Changes to an antibody Fv modelled against a ribonuclease P protein

The antibody covered a patch of helices and loops on the ribonuclease P protein component from Candidatus Wolfebacteria. On one side lay phenylalanines and a largely polar loop; on the other, the end of a helix and the stretch after it offered aliphatic side chains and accessible backbone. All structures and binding outcomes described here were computed, and none was measured.

Target sequence: MLQKFFRLPIQEWMKDKKSKTIAIKGNFFIVRKRENGKNFSRFGVLASAKVFRGAVKRNRIKRKIFEAIRVSGLCQIPGKDILISVLPVAAGLPEEKIMESLPIILEKI

Starting antibody: VH: EVQLQQSGPELVKPGASVKISCKASGYIFKYHKMHWVKQSHGKSLEWVGYTFSRFNKIGYNQKFKSKATLTLDNSSRTAYMELRSLTSEDSAVYYCVRFDFDPDGLTAHYWGQGTTLTVSS VL: DIKMTQSPSSMYASLGERVTITCKASQGIENFLSWFQQKPGKSPKTLIYRADKLEDGVPSRFSGSGSGQDYSLTISSLEYEDMGIYYCLQGVSTPPTFGAGTKLELK

The two are predicted to dock like this:
Amino acid sequence: MLQKFFRLPIQEWMKDKKSKTIAIKGNFFIVRKRENGKNFSRFGVLASAKVFRGAVKRNRIKRKIFEAIRVSGLCQIPGKDILISVLPVAAGLPEEKIMESLPIILEKI
Amino acid sequence: EVQLQQSGPELVKPGASVKISCKASGYIFKYHKMHWVKQSHGKSLEWVGYTFSRFNKIGYNQKFKSKATLTLDNSSRTAYMELRSLTSEDSAVYYCVRFDFDPDGLTAHYWGQGTTLTVSS
Amino acid sequence: DIKMTQSPSSMYASLGERVTITCKASQGIENFLSWFQQKPGKSPKTLIYRADKLEDGVPSRFSGSGSGQDYSLTISSLEYEDMGIYYCLQGVSTPPTFGAGTKLELK
């Protein structure tokens, strides 16, 4: 599980209206990134009820995404706050299909 | 045992370039960043930049962006720093350093032995 | 850039004495503070990382403390081999920045 230290404070992200945000869109994910001025990167994950009915499924996909980030070592890349959102086109797809596309978009960070 | 072995001392003329090497052993080279630090006589230590082979990332202190070029060769486990358009202000000891952030404190810092660069007219 | 103000710039101390060196950051650094020792002609050696965590192989007489902007390195009972220059480093913000150093000499 990704340590809390490397987790993006999403509430603070949403309140920040001035930072430049770069978006990278993939098949089932959009990745938004901002500069954070730190010697590491932080990650947040958004999975809406429109994509995943029920809290159990939403929490499971979030856990899988955070675990992939943890084992990848991406937090050691300096300077980025990254928000990963699961796109609505993923609704109704098996989690395995959605997760297969994650490495591709993470390489673009 | 982690070791960082740097190339030997350099004596060069102003305007020349030099390439300093740092060969790593005792760990999986590409999974860790390699940092470079300058220590000037009579001045504190200054961070130059880093390379991160796993993600193909290179970052510089803005102060050194026009002076230094950082590269690496994963197959030989060697990091390089090229310094160009040398002046006497570039005379210093340069270190390669392995430094990773770990909130739990499991990652240690390792320093090379240093490479002395003397730029003399 | 975060400025690291290290105090004192030099000091003399006797064997067995308790020594404290301080480092103040120009803003909060979230305990991403390291301490290094450098002996003449040698590369720096890490003593403390993450403000208060002792590096493997470093004697237990070394300890670190602090939070926010204010940090300290303490040597509980000075030994002859502790002579040298001590540096702090903040590692939270780019660029990482060092203090100017504290030269510790035997009295």

Residues are numbered sequentially along each chain, not by an antibody scheme. At the start, the heavy-chain loops CDR-H1 and CDR-H2 lay mainly along target Ser72 to Pro78, and CDR-H3 reached target Gln3 and Phe6. The light-chain loops met target Phe5 and Gly37 to Phe40.

1. The first design carried heavy-chain Phe55Leu in CDR-H2, where the phenylalanine had rested against target Gly73, Leu74 and Ile77. It ranked far lower than the starting antibody, and the change was dropped. No reliable pose emerged, so the loss could not be traced to particular contacts.

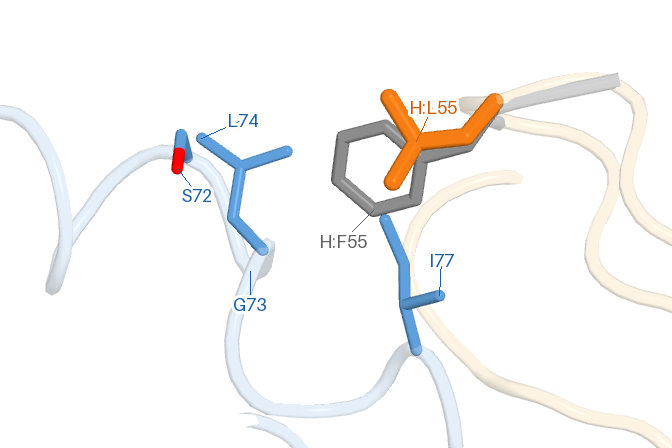
Heavy-chain Phe55Leu beside target Ser72, Gly73, Leu74 and Ile77, with the old side chain in gray, the new one in orange and target residues in blue. In every panel, a dashed line is a polar contact in that particular model; the text goes by what most predictions agree on, which may be fewer bonds.

2. Heavy-chain Arg54Ile replaced a CDR-H2 arginine that lay against target Ser72 and hydrogen-bonded to its backbone. Predicted binding was reduced, and arginine stayed. Isoleucine found no lasting contact, although heavy-chain Asp104 now leaned on target Gln3. A short hydrocarbon side chain probably lacked both the reach and the hydrogen-bond donors to engage this backbone.

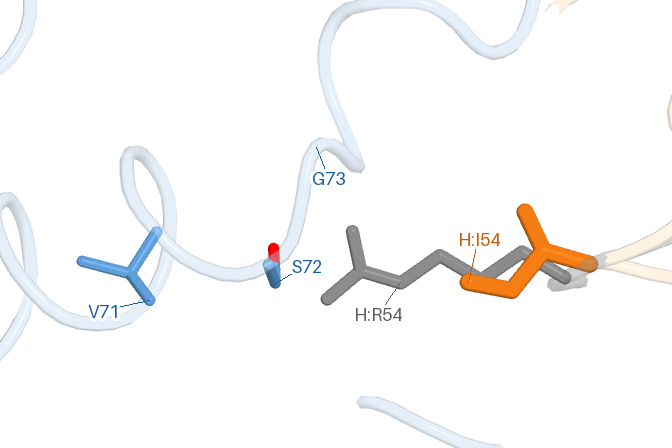
Heavy-chain Arg54Ile with target Val71, Ser72 and Gly73.

3. Heavy-chain Phe55Ser put a small polar residue in place of the ring that covered target Gly73, Leu74 and Ile77. The design was predicted to bind far worse than the start and was set aside. The complex could not be placed with confidence, but serine plausibly offered too little nonpolar surface for this patch.

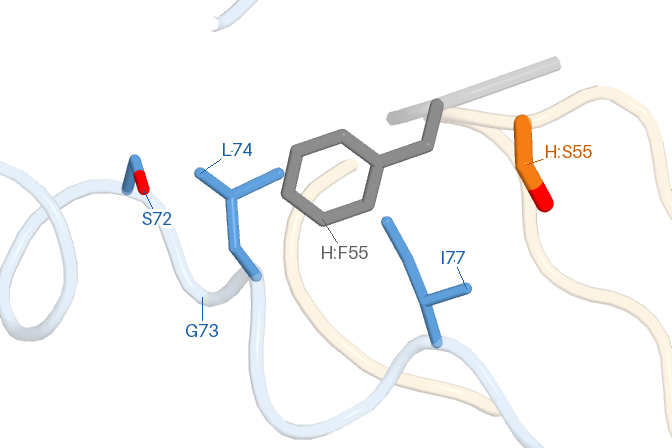
Heavy-chain Phe55Ser with target Ser72, Gly73, Leu74 and Ile77.

4. Heavy-chain Phe52Ala removed another CDR-H2 ring, one that sat against target Gln76 and Ile77. Predicted binding fell sharply, leaving the starting antibody as the best design so far. There was no dependable structure to inspect; a methyl group may have left a gap where the ring had supported the interface.

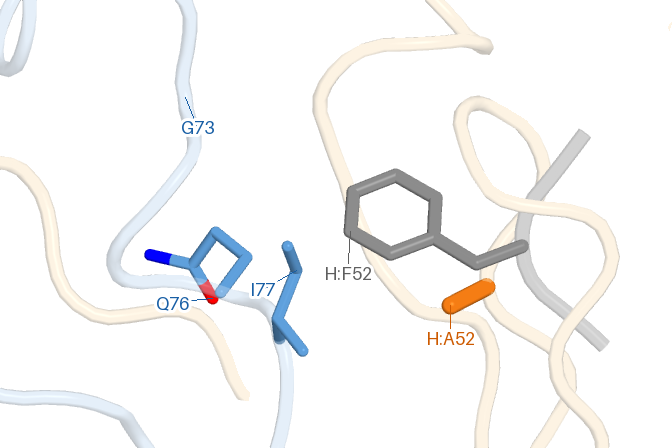
Heavy-chain Phe52Ala with target Gly73, Gln76 and Ile77.

5. Light-chain Gly91Asn added a side chain in CDR-L3, where the glycine backbone had hydrogen-bonded to target Asn39. Predicted binding was essentially unchanged, and glycine was retained. The asparagine only grazed Asn39, and the backbone bond was no longer seen. The added amide apparently found no useful partner.

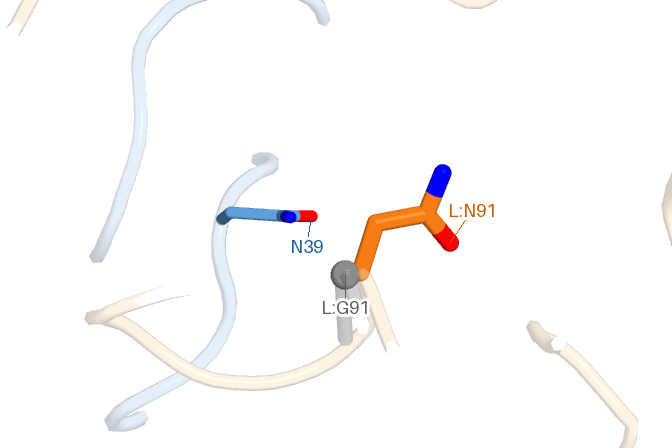
Light-chain Gly91Asn with target Asn39.

6. Light-chain Val92Tyr altered the next CDR-L3 residue, which touched target Phe40 and shared a backbone-to-backbone hydrogen bond with target Asn39. This design ranked higher and became the best design so far. Tyrosine preserved those contacts and also reached target Phe5 and Lys38. Light-chain Ser93 gained a hydrogen bond to the backbone of target Gly37, while light-chain Glu30 lost its salt bridge to Lys38. Broader packing against the phenylalanines and the lysine probably outweighed that loss.

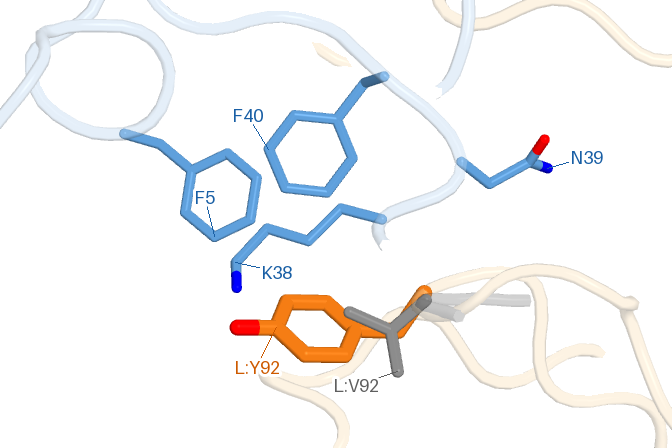
Light-chain Val92Tyr with target Phe5, Lys38, Asn39 and Phe40.

7. On that new background, heavy-chain Asp102Ile replaced a CDR-H3 aspartate that only brushed target Phe6 and Gln76. The design ranked about level with the best design so far and was not taken forward. Isoleucine settled against target Phe6, Phe40 and Gln76, a reasonable setting for a nonpolar side chain. The contacts did not explain why this brought no predicted gain.

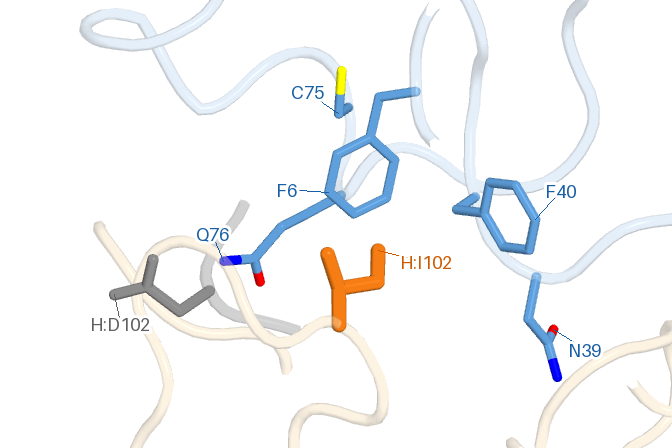
Heavy-chain Asp102Ile with target Phe6, Asn39, Phe40, Cys75 and Gln76, the earlier antibody overlaid on the new pose.

8. Light-chain Ser93Tyr exchanged the CDR-L3 serine that hydrogen-bonded to the backbone of target Gly37. Predicted binding improved, and the change was kept alongside Tyr92. The new ring made only glancing contact with target Gly37, Lys38 and Asn39. Heavy-chain Pro103 gained packing against target Phe5 but lost a backbone hydrogen bond to target Gln3. Light-chain Thr94 gained packing against Gly37 but lost its bond to the Lys38 backbone, and light-chain Glu30 came away from Phe5. The benefit may have come from this wider resettling, since the tyrosine's own contacts explained little.

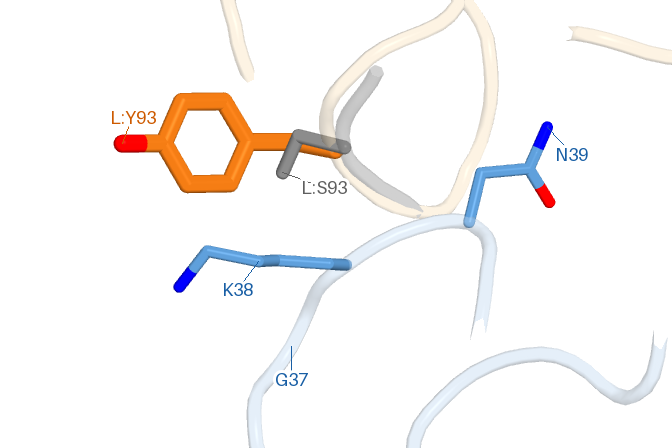
Light-chain Ser93Tyr with target Gly37, Lys38 and Asn39.

9. Heavy-chain Lys33Gly removed the CDR-H1 side chain that ran along target Gln76 and hydrogen-bonded to its backbone. The design was predicted to bind worse, so lysine remained. Glycine hardly reached Gln76, though light-chain Pro96 gained contact with target Asn39. Losing the lysine's packing and hydrogen bond was the likely cost.

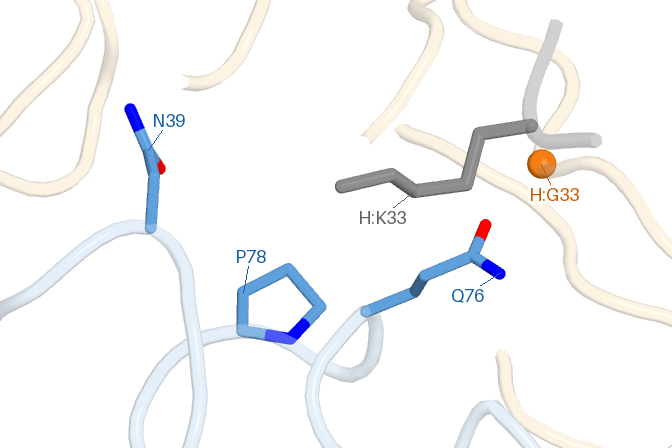
Heavy-chain Lys33Gly with target Asn39, Gln76 and Pro78.

10. Heavy-chain Pro103Ile changed the CDR-H3 proline that rested on target Phe5 and Phe6. Predicted binding stayed about the same, and the change was not adopted. Isoleucine merely skimmed Phe6, and light-chain Tyr92 lost contact with Phe5. These particular contacts therefore seemed to contribute little, or their loss was offset in some unseen way.

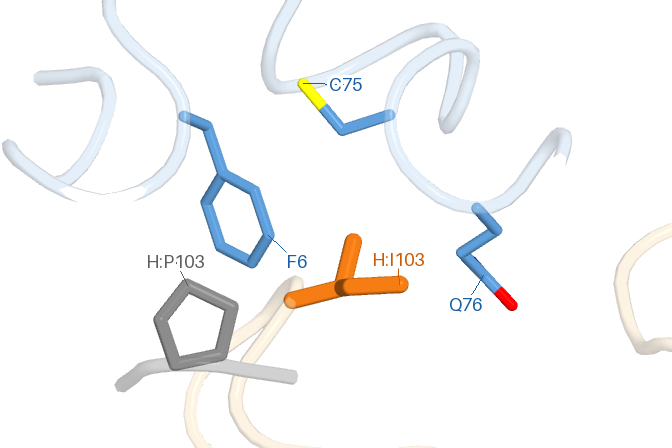
Heavy-chain Pro103Ile with target Phe6, Cys75 and Gln76, the earlier antibody overlaid on the new pose.

11. Heavy-chain Phe55Leu was made again, now in the antibody carrying light-chain Tyr92 and Tyr93, where the phenylalanine still covered target Gly73, Leu74 and Ile77. It ranked higher and became the best design so far. Leucine held on to Leu74 and Ile77. Heavy-chain Arg54 gained a hydrogen bond to the backbone of target Val71, and light-chain Thr94 met target Pro78, while light-chain Tyr92 left target Phe5. The same change had ranked far lower in design 1, so its effect depended on the background. Perhaps the tyrosines steadied the complex enough for CDR-H2 to settle around a smaller nonpolar residue.

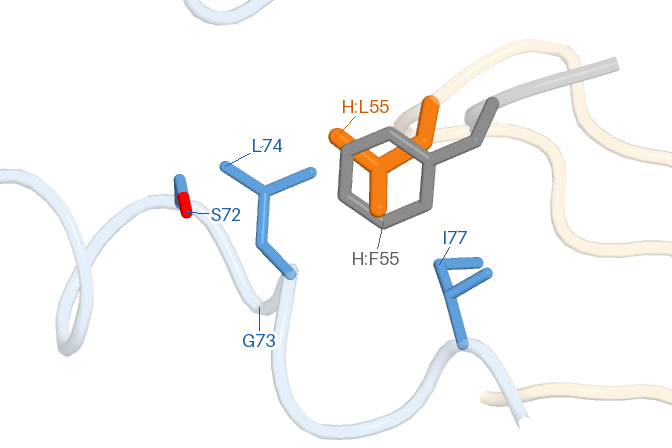
Heavy-chain Phe55Leu with target Ser72, Gly73, Leu74 and Ile77.

12. Heavy-chain Phe101Pro replaced a CDR-H3 residue whose ring sat among target Phe5, Phe6 and Phe40 and whose backbone hydrogen-bonded to target Gln76. Predicted binding was reduced, and phenylalanine stayed. Proline kept only a faint contact with Gln76, and light-chain Thr94 lost target Pro78. Removing the ring from the aromatic cluster was a likely cause, and proline may also have constrained the loop.

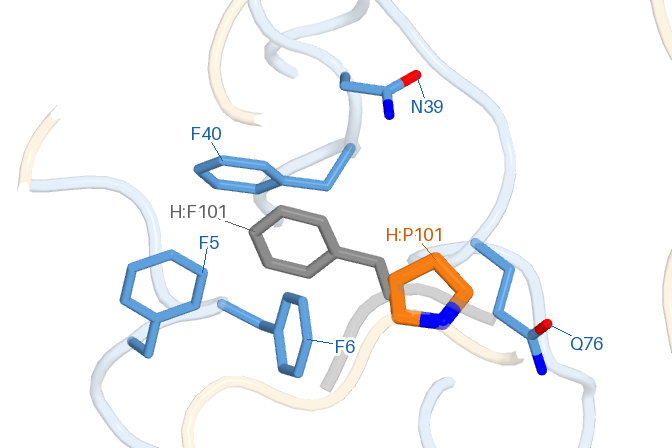
Heavy-chain Phe101Pro with target Phe5, Phe6, Asn39, Phe40 and Gln76.

13. Heavy-chain Lys33Arg exchanged one positive residue for another where lysine lay against target Gln76 and bonded to its backbone. The design ranked lower and was discarded. Arginine made the hydrogen bond but not the packing; heavy-chain Phe52 also lost target Ile77, and light-chain Thr94 lost target Pro78. Together with the glycine result, this suggested that lysine's fit mattered beyond its charge and hydrogen bonding.

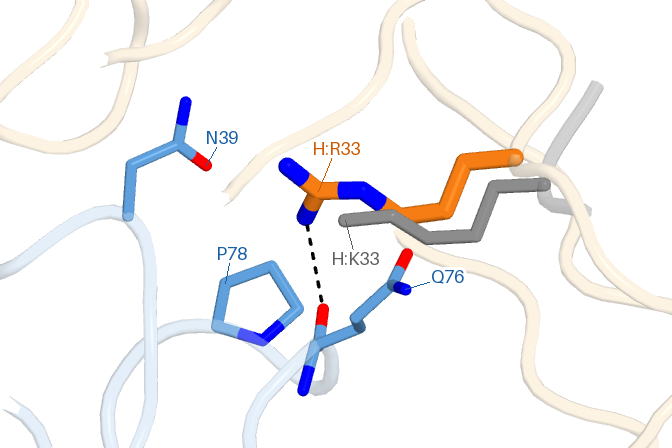
Heavy-chain Lys33Arg with target Asn39, Gln76 and Pro78.

14. Heavy-chain Asp102Asn neutralized the CDR-H3 aspartate, which by then had no persistent contact with the target. Predicted binding was much as before, so aspartate was left in place. Asparagine lightly touched target Gln3. As with isoleucine earlier, the position seemed tolerant of losing its charge.

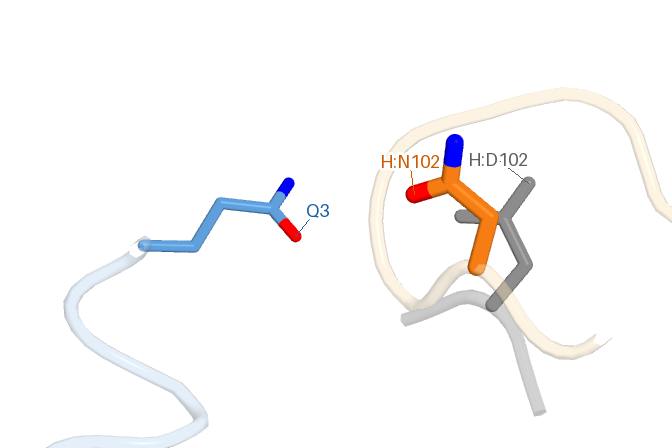
Heavy-chain Asp102Asn with target Gln3.

15. Heavy-chain Arg54Val shortened the residue that now hydrogen-bonded to the backbones of target Val71 and Ser72 and lay against Ser72. This design was predicted to bind worse and was not kept. Valine scarcely met Ser72, and light-chain Thr94 lost target Pro78. Like isoleucine, valine has no side-chain donor for those backbone groups, which probably accounted for both results.

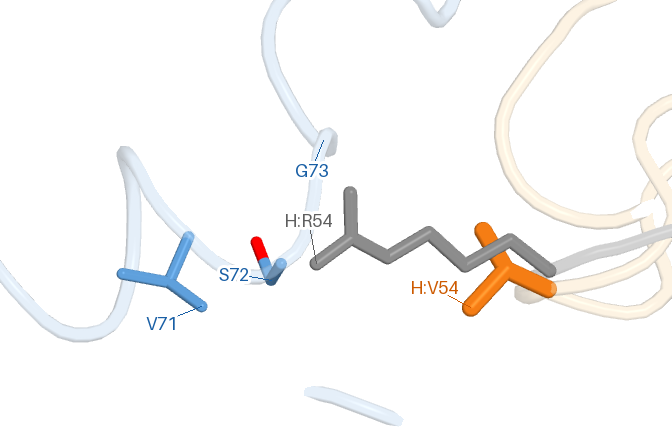
Heavy-chain Arg54Val with target Val71, Ser72 and Gly73.

16. Heavy-chain Phe101Ala trimmed the residue that contacted target Phe5, Phe6 and Phe40 and bonded through its backbone to target Gln76. It ranked below the best design so far, which stood. Alanine touched Gln76, without the aromatic contacts or the hydrogen bond. Since alanine lacks proline's rigidity, these shared losses were the simpler explanation for both variants.

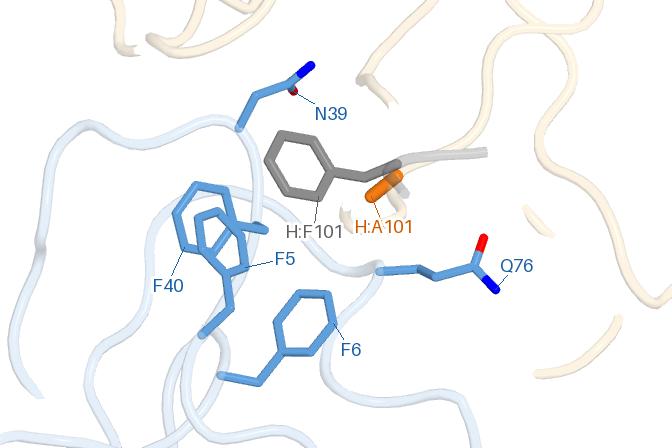
Heavy-chain Phe101Ala with target Phe5, Phe6, Asn39, Phe40 and Gln76.

17. Light-chain Pro96Gln replaced a CDR-L3 proline that had only marginal contact with target Asn39. Predicted binding improved, and the change was kept. Glutamine's contact with Asn39 was just as marginal, so the interface offered no direct explanation. An effect on loop shape or on the pairing of the two antibody chains was possible.

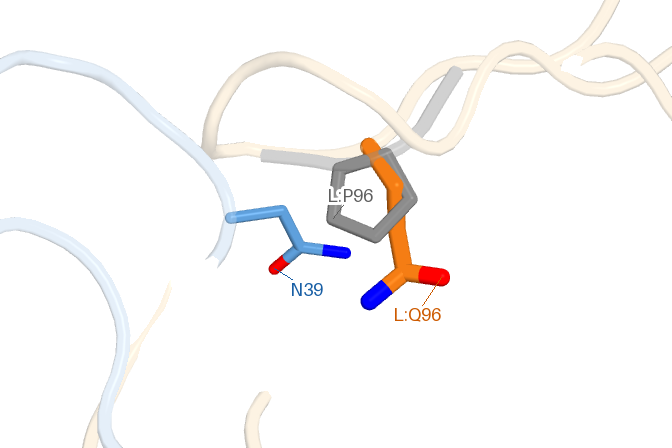
Light-chain Pro96Gln with target Asn39.

Design 17 was the best overall, combining heavy-chain Phe55Leu with light-chain Val92Tyr, Ser93Tyr and Pro96Gln. It ranked far higher than the starting antibody, and its interface was modelled with confidence.

Final antibody: VH: EVQLQQSGPELVKPGASVKISCKASGYIFKYHKMHWVKQSHGKSLEWVGYTFSRLNKIGYNQKFKSKATLTLDNSSRTAYMELRSLTSEDSAVYYCVRFDFDPDGLTAHYWGQGTTLTVSS VL: DIKMTQSPSSMYASLGERVTITCKASQGIENFLSWFQQKPGKSPKTLIYRADKLEDGVPSRFSGSGSGQDYSLTISSLEYEDMGIYYCLQGYYTPQTFGAGTKLELK

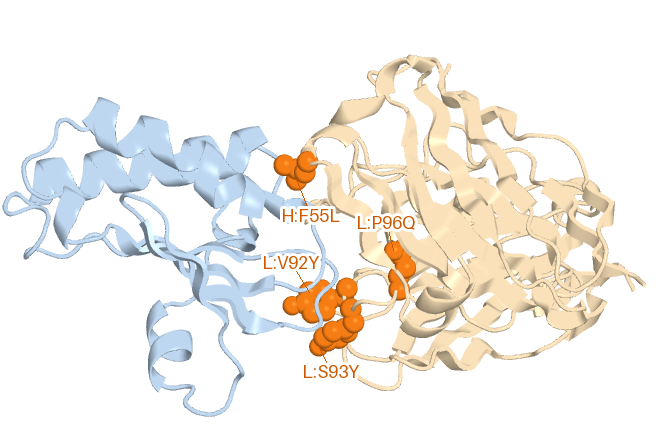
The whole final complex, with the target in pale blue, the antibody in pale orange and the side chains that differ from the start as orange spheres.

Against target Phe5, Phe6 and Phe40, the predictions favored aromatic packing: phenylalanine at heavy-chain 101, and tyrosine at light-chain 92, which finally lay against target Lys38 and Phe40. The backbones of light-chain Gly91, Tyr92 and Thr94 hydrogen-bonded to the adjoining target loop at Asn39 and Gly37. Tyrosine at light-chain 93 and glutamine at light-chain 96 were also preferred, despite little direct contact.

Along target Val71 to Pro78, the predictions favored long donors that reached the backbone, specifically heavy-chain Lys33 and Arg54, together with nonpolar packing from heavy-chain Phe52 and position 55. Leucine was preferred at 55 only once the light-chain tyrosines were present. On the heavy chain, the predictions argued against glycine or arginine at 33, alanine at 52, isoleucine or valine at 54, serine at 55 and loss of the ring at 101. The changes tried at heavy-chain 102 and 103 and light-chain 91 brought no predicted gain, even when they added contacts.